Designing a nanobody against a DUF5615 domain-containing protein

The surface this nanobody covers on its target, a DUF5615 domain-containing protein from Candidatus Gottesmanbacteria, is made of a helix, the loop that follows it and a nearby strand. It mixes hydrophobic side chains with positively charged lysines and arginines. All structures and binding effects described here are computed, and none is measured in a laboratory.

Target sequence: MKFLVDENFHLAIYQFLKDQGYDATSVAKDYSSFEDLEILSIANKEKRVIITNDKDFGFLIYQQKLPHKGIILFRLKSELSELKIERLKVLFLKKLEFSDSFIVITENRIRIKGAGSII

Starting nanobody: EVQLVESGGGLVQPGGSLRLSCAASGRTISGYFVGWYRQAPGKGRELVAGISEDDSRIGYADSVKGRFTISRDNAKNTLYLQMNSLRPEDTAVYYCAFAGETRSPGSIELDFYWGQGTLVTVSS

Here is the predicted structure of the unmutated complex.
């Protein structure tokens, strides 16, 4: 499974995925000047699940039903990378296909929707 | 209503062993994700070990692999953590967790429930 990590201030999630042996790219490292729709286009071309905390980006994809290869959207009150990584570890233990799913993660809830739907 | 009650914590010397138990009531934990977490003072909550809903996947934090074993007894609705070769850095409050799952067409929701915690202190 391939990822594109959209976290502007830290590489902690990117580094965690690389340490686990995943194929991951980083917006901050590789695409720092790109707009949201350009990021989505790159992820779709490369068949990457996007990991982001940008709620406006996630809402845009949801509202307009834009094609994607998987979205993990963090909606956490905390900025701590450790919490995000813990949530990913739980998700990875699940026997689920993340591809094409829209996933919203809060402190006490994970919601997994099939392609292009949150609700 | 789900209730999780941990037990088995205490003071132990480095190299010692403890077995934690988590009795669940109100719902069966069979068929759902369960896990043990820990929180040391000043740190975030860490997933120590987890069992997937169908028992096919078991995960451990790197810091505890080979030393800790998670298991569950679905007939007793109880989750266990066997902790061997304990180290001072294992000192924390340990919490069990249960992820209730609601499925609907095209959607899965996981709702996490936590116990009150049991203190483990590893010290000379």
């Amino acid at each position: 499974m391939k990822f594109l990590v959209d976290e502007n201030f830290h590489l902690a999630i990117y580094q965690f995925l690389k340490d686990q042996g995943y194929d991951a790219t980083s917006v901050a490292k590789d695409y720092s000047s790109f707009e949201d729709l350009e990021i989505l286009s790159i992820a779709n071309k490369e068949k990457r699940v996007i990991i982001t905390n940008d709620k406006d980006f996630g809402f845009l994809i949801y509202q307009q039903k834009l094609p994607h290869k998987g979205i993990i959207l963090f909606r956490l009150k905390s900025e701590l990378s450790e919490l995000k990584i813990e949530r990913l570890k739980v998700l990875f233990l699940k026997k689920l296909e993340f591809s094409d799913s829209f996933i919203v993660i809060t402190e006490n809830r994970i919601r997994i929707k099939g392609a292009g739907s949150i609700i | 209503e789900v209730q999780l009650v941990e037990s088995g914590g205490g003071l132990v010397q480095p190299g010692g062993s403890l077995r934690l138990s988590c009795a669940a009531s109100g719902r069966t934990i069979s068929g759902y994700f369960v896990g043990w977490y820990r929180q040391a003072p000043g740190k975030g909550r860490e997933l120590v070990a987890g069992i997937s809903e169908d028992d096919s996947r078991i995960g451990y934090a790197d810091s505890v692999k080979g030393r800790f074993t998670i298991s569950r007894d679905n007939a007793k609705n109880t989750l266990y953590l066997q902790m061997n070769s304990l180290r001072p850095e294992d000192t924390a409050v340990y919490y069990c967790a249960f992820a209730g799952e609601t499925r609907s067409p095209g959607s899965i929701e996981l709702d996490f429930y936590w116990g009150q915690g049991t203190l483990v202190t590893v010290s000379s």

Numbering runs sequentially along each chain, with no antibody scheme. At the start, the binder's CDR3 lies along the target strand, where binder G106, I108, L110 and F112 make backbone hydrogen bonds with target G114, I112, I110 and N108. Binder F33 rests on V90 and L93 of the target helix, while binder E53, D54 and E101 pair with the target's loop lysines, K94 and K95. Each mutant is built on the current lead, initially this design, and compared with it.

What's the binding verdict on G100L and E109V, made together in CDR3?

Result: Favorable, with stronger binding predicted. Binder position 109 gives up a salt bridge to target R111, and the valine instead lies against target R109 and R111. Arginine has a hydrocarbon stem, which may suit a small hydrophobic neighbor. Binder position 100 makes no lasting contact as glycine or leucine, but the two edits cannot be credited separately. Both are carried forward in the current lead.

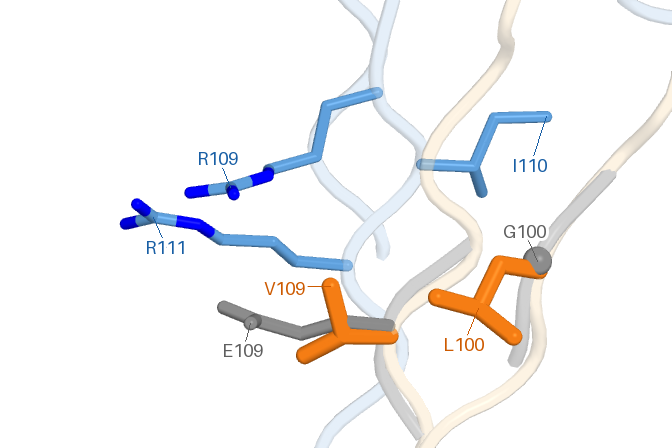
The E109V and G100L mutant near target R109, I110 and R111, with old side chains gray, new ones orange and target residues blue. The close-ups each come from a single predicted structure, whose polar contacts are dashed; the text follows the consensus of the predictions, so the two can differ.

Is binding to the target preserved in the S107T mutant?

Result: Yes, it is predicted to be essentially preserved. This CDR3 serine only grazes target I112, K113 and S117, and threonine similarly grazes target R111, I112 and K113. The extra methyl group seems to find little to do, and the current lead stays.

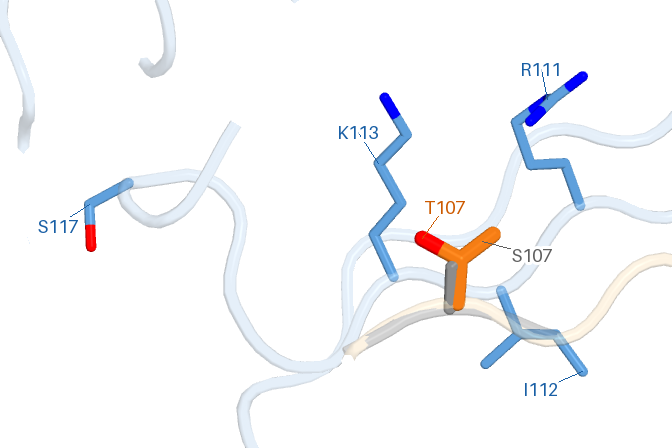
S107T beside target R111, I112, K113 and S117.

Does the CDR3 pair E101N and R103D cost us anything in binding?

Result: Yes, a great deal of predicted binding is lost. Neutral asparagine cannot keep the salt bridge from binder E101 to target K94, and binder position 103 loses a faint touch on target I119. Binder I108 also comes away from target I112 and S117. The missing charge pair is a plausible cause, though neither edit is tested alone.

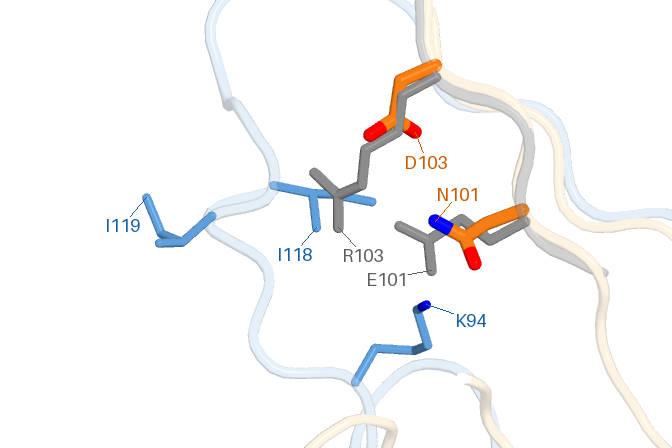
R103D and E101N with target K94, I118 and I119.

Might the V109I mutant be expected to bind more poorly?

Result: No, binding should be similar. Isoleucine sits against target R109 and R111 just as valine does. This CDR3 site appears to accept either branched hydrophobic residue, and the current lead keeps valine.

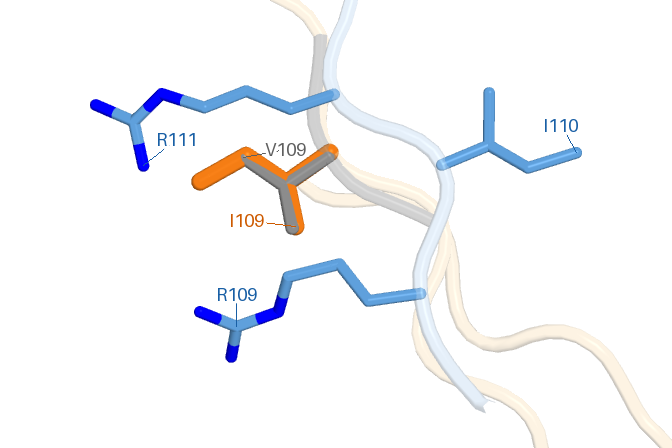
V109I beside target R109, I110 and R111.

Would S104T hurt how this binder sticks to the target?

Result: No, the prediction shows no real effect. Neither serine nor threonine engages the target from this part of CDR3, which probably explains the indifference. The edit is not kept.

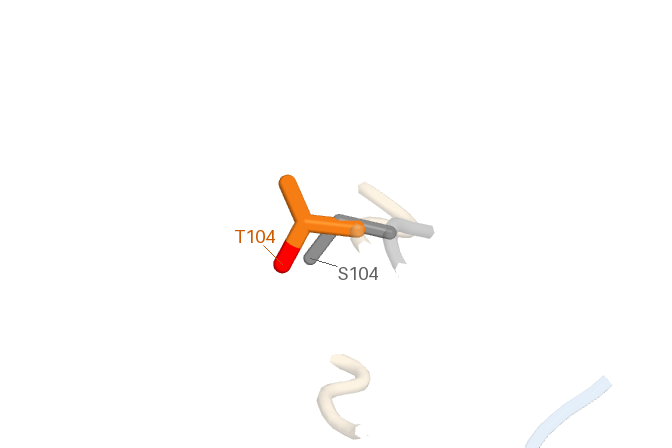
S104T, with no target residue close enough to be drawn.

Is this binder improved by R57E in CDR2?

Result: It appears not, since predicted binding worsens. Glutamate forms a salt bridge with target K95 and stays against it. Arginine, however, also covers target L93 and donates a hydrogen bond to the backbone of target F92, which glutamate cannot do. Those contacts seem to be worth more than the new charge pair.

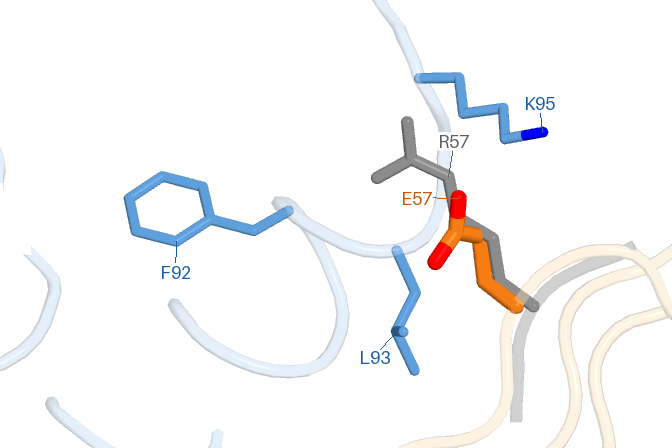
R57E beside target F92, L93 and K95.

What's the binding verdict on S52W in CDR2 with L110Q in CDR3?

Result: Unfavorable, with much weaker binding predicted. The serine scarcely reaches target L93, whereas tryptophan spreads over target V90, L93 and K94 and hydrogen bonds to the V90 backbone. Meanwhile, glutamine keeps the backbone bond to target I110 but loses leucine's side-chain contacts with target K94 and I110, and binder F33 parts from target L93. Either a polar residue in a hydrophobic spot or crowding by tryptophan could be responsible.

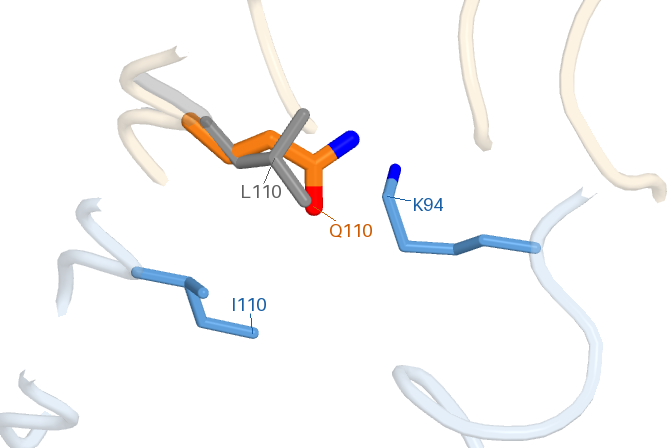
L110Q beside target K94 and I110.

Is binding preserved in the S56K mutant?

Result: Yes, computed binding is essentially unchanged. The CDR2 serine's hydrogen bond to target K95 disappears, and lysine finds no stable partner. That bond seems dispensable, perhaps because water can replace it. The current lead stays.

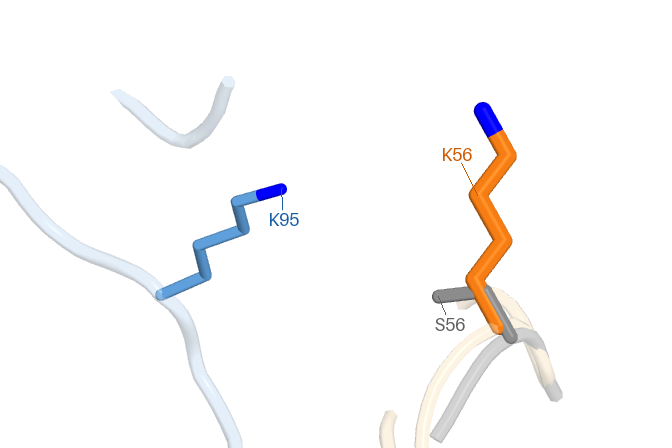
S56K beside target K95.

Does combining E101D with V109E cost us anything?

Result: Yes, predicted binding falls. The shorter aspartate still forms a salt bridge with target K94, and the restored glutamate pairs with target R109 and R111, though it lacks valine's close fit against R111. Added salt bridges evidently guarantee nothing. The cost could come from the lost valine, the shorter reach at binder position 101, or both.

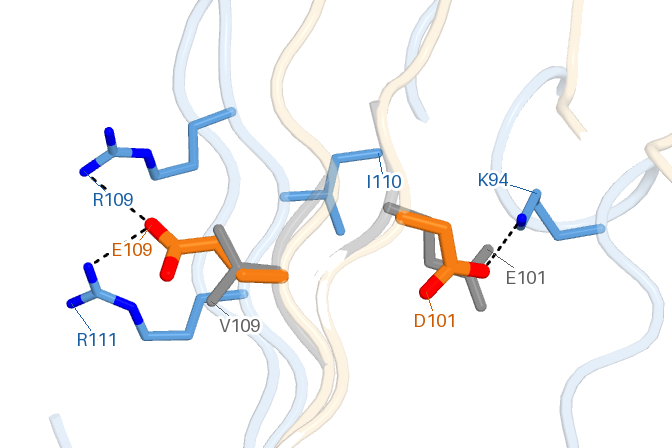
V109E and E101D with target K94, R109, I110 and R111.

Might the CDR1 mutant F33W be expected to bind more poorly?

Result: Yes, poorer binding is expected. Phenylalanine lies across target V90 and L93, while tryptophan keeps only V90. The larger ring may fit this hydrophobic face of the helix less well.

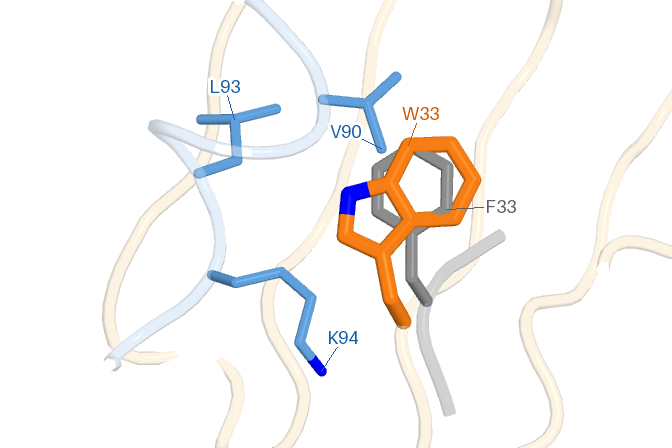
F33W beside target V90, L93 and K94.

Would E53N in CDR2 hurt the binder's hold on the target?

Result: Yes, it is predicted to hurt. The salt bridge to target K94 becomes a hydrogen bond from a neutral amide. Contact with the lysine survives, which suggests that glutamate's charge, and perhaps its length, is what counts.

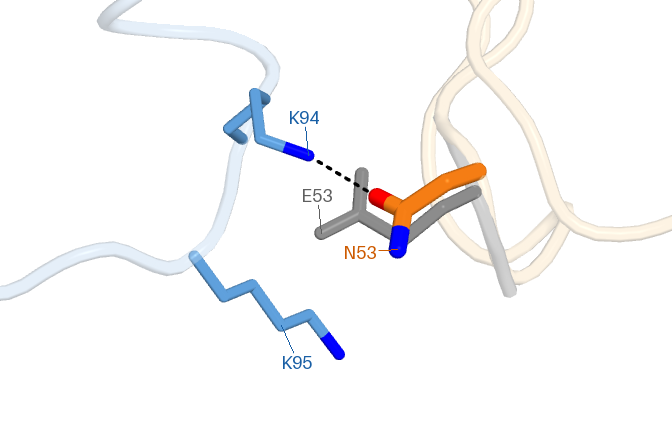
E53N beside target K94 and K95.

Is this binder improved by F33Y together with I58P?

Result: It appears not, and predicted binding worsens sharply. Tyrosine covers target V90 and L93 as phenylalanine does. In CDR2, proline loses isoleucine's slight contact with target L93, and neighboring binder R57 lets go of both target L93 and the F92 backbone. Proline restricts the backbone and may displace R57, although a cost from tyrosine's hydroxyl cannot be excluded.

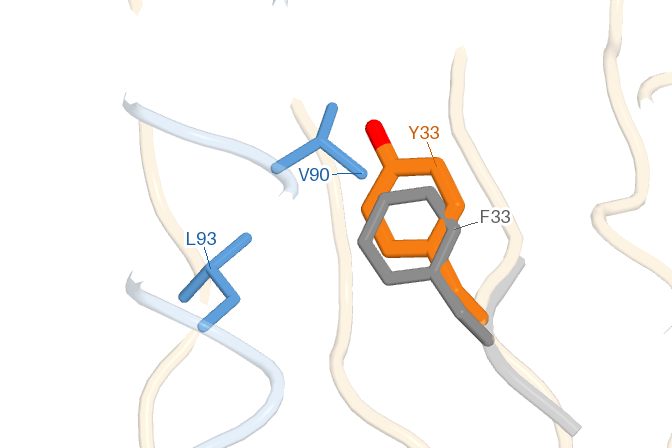
F33Y beside target V90 and L93.

What's the binding verdict on G50D in CDR2 with L110N in CDR3?

Result: Unfavorable, with far weaker binding computed. Asparagine only brushes target I110, losing both the backbone bond to it and leucine's fit against target K94 and I110. Aspartate puts a charge where glycine lay near hydrophobic target L93, and gains no partner. Binder R57 also loses its bond to target F92. Either edit could unsettle the interface.

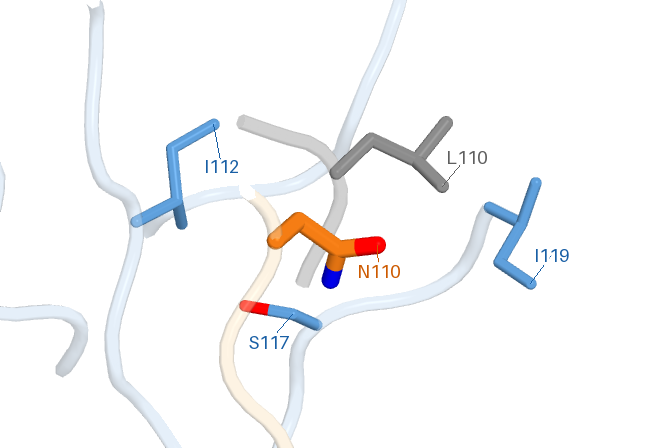
L110N with target I112, S117 and I119, the old binder overlaid on the new pose.

Is binding preserved in the CDR2 mutant S52N?

Result: Preserved and improved, according to the prediction. Where serine hardly meets target L93, asparagine settles against it and hydrogen bonds to its backbone. Next door, binder E53 now leans on target K94 and bonds to the backbone of target K95. A modestly longer polar side chain seems to seat CDR2 better at the end of the helix. This mutant becomes the current lead, carrying S52N, G100L and E109V.

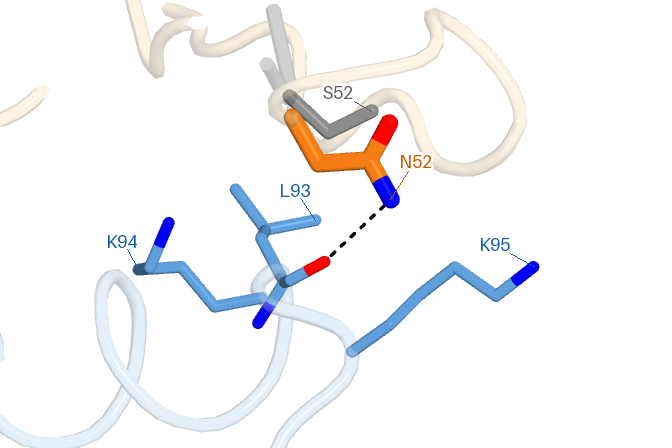
S52N beside target L93, K94 and K95.

Does E53L cost us anything in binding?

Result: Yes, the predicted loss is large. Leucine keeps none of glutamate's contacts with target K94 and K95. Binder D54 also loses its salt bridge to target K95, and binder Y37 and F112 disengage from target R87. Together with E53N, this suggests that the position needs an acid, with a polar amide only a partial substitute.

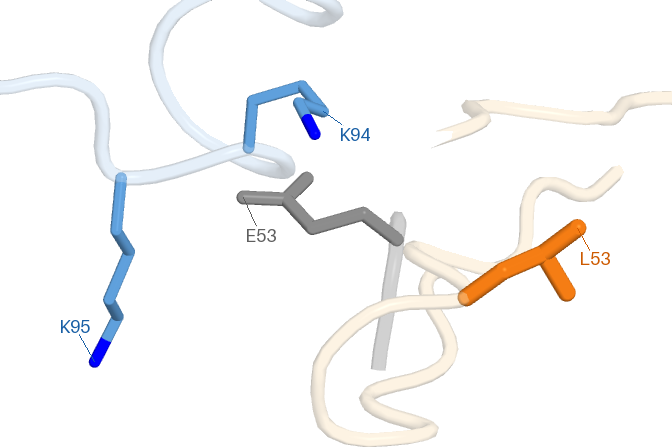
E53L beside target K94 and K95.

Might the mutant with G59R and V109A be expected to bind more poorly?

Result: Yes, poorer binding is expected. In CDR2, glycine only skims target L93, while arginine lies along target K89 and L93 and hydrogen bonds to target Q20. It also brings a positive charge close to that of K89. In CDR3, alanine barely reaches target R109, on which valine rests. Repulsion, lost packing or both may outweigh the new contacts.

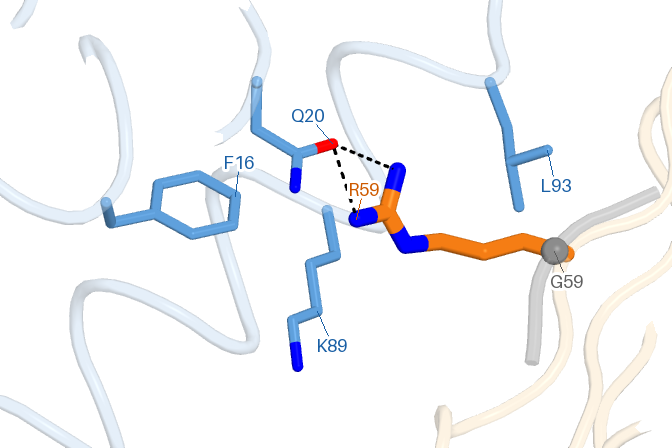
G59R with target F16, Q20, K89 and L93.

Would N52S with V109E hurt how this binder sticks?

Result: Yes, the pair is predicted to hurt. Serine gives up the hydrogen bond to the backbone of target L93, and binder E53 loses its bond to the backbone of target K95. Glutamate again forms salt bridges with target R109 and R111. The outcome fits the earlier gain from S52N but leaves the share of binder position 109 unresolved.

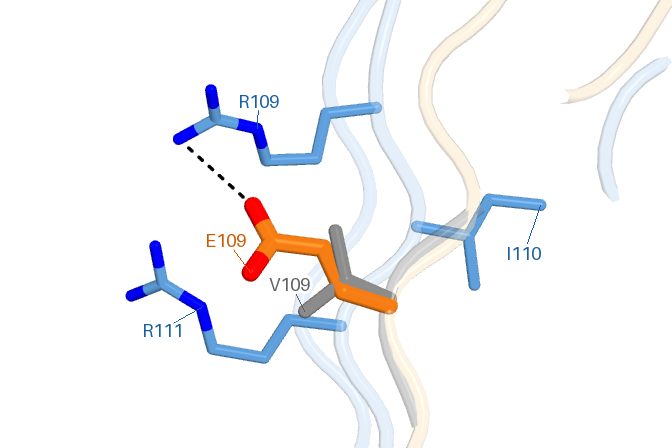
V109E beside target R109, I110 and R111.

Is this binder improved by V109Q and L110F in CDR3?

Result: It appears not, as modelled binding worsens. Glutamine stays against target R109 and adds a hydrogen bond to target R111. Phenylalanine keeps leucine's contacts and also reaches target L96 and I112. These contacts do not explain the decline.

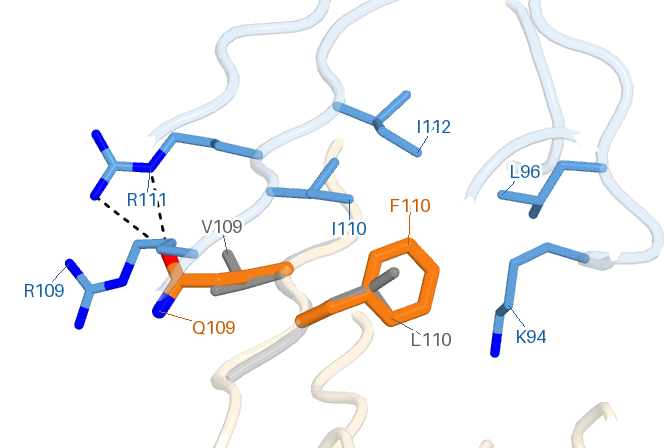
L110F and V109Q with target K94, L96, R109, I110, R111 and I112.

The best design overall carries S52N, G100L and E109V. It is predicted to bind far better than the starting nanobody, and its interface is modelled with confidence.

Final sequence: EVQLVESGGGLVQPGGSLRLSCAASGRTISGYFVGWYRQAPGKGRELVAGINEDDSRIGYADSVKGRFTISRDNAKNTLYLQMNSLRPEDTAVYYCAFALETRSPGSIVLDFYWGQGTLVTVSS

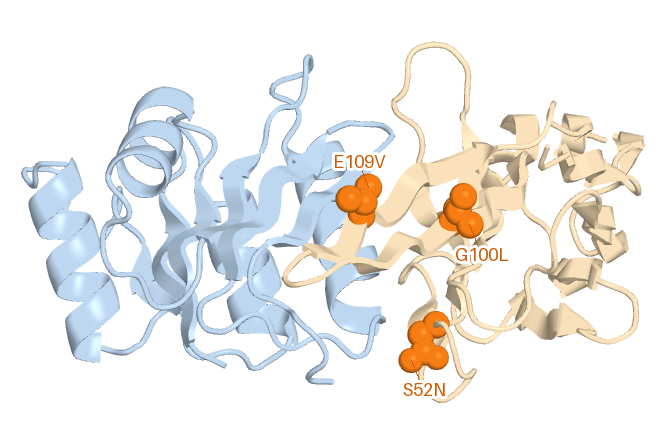
The whole final complex, with the target pale blue, the binder pale orange and the side chains that differ from the start as orange spheres.

What, then, does this target want from a binder? Along its strand, the predictions favor a CDR3 paired backbone to backbone through binder G106, I108, L110 and F112. Leucine looks the safest choice at binder position 110, although every replacement comes with a second edit. Valine and isoleucine serve equally at binder position 109, but their apparent advantage over glutamate is never isolated, nor is the contribution of binder L100.

Over the target's helix and loop, the predictions favor binder F33 against target V90, with binder N52 and R57 covering target L93 and hydrogen bonding to the nearby backbone. They also favor acids facing target K94 and K95, most clearly binder E53, with less direct support for E101 and only contacts to speak for D54.

The predictions argue against removing the charge at binder position 53, reversing it at 57 or enlarging the ring at 33 to tryptophan. More tentatively, they disfavor a polar residue at 110, proline at 58, aspartate at 50 and arginine at 59. On this surface, extra contacts alone do not ensure stronger predicted binding.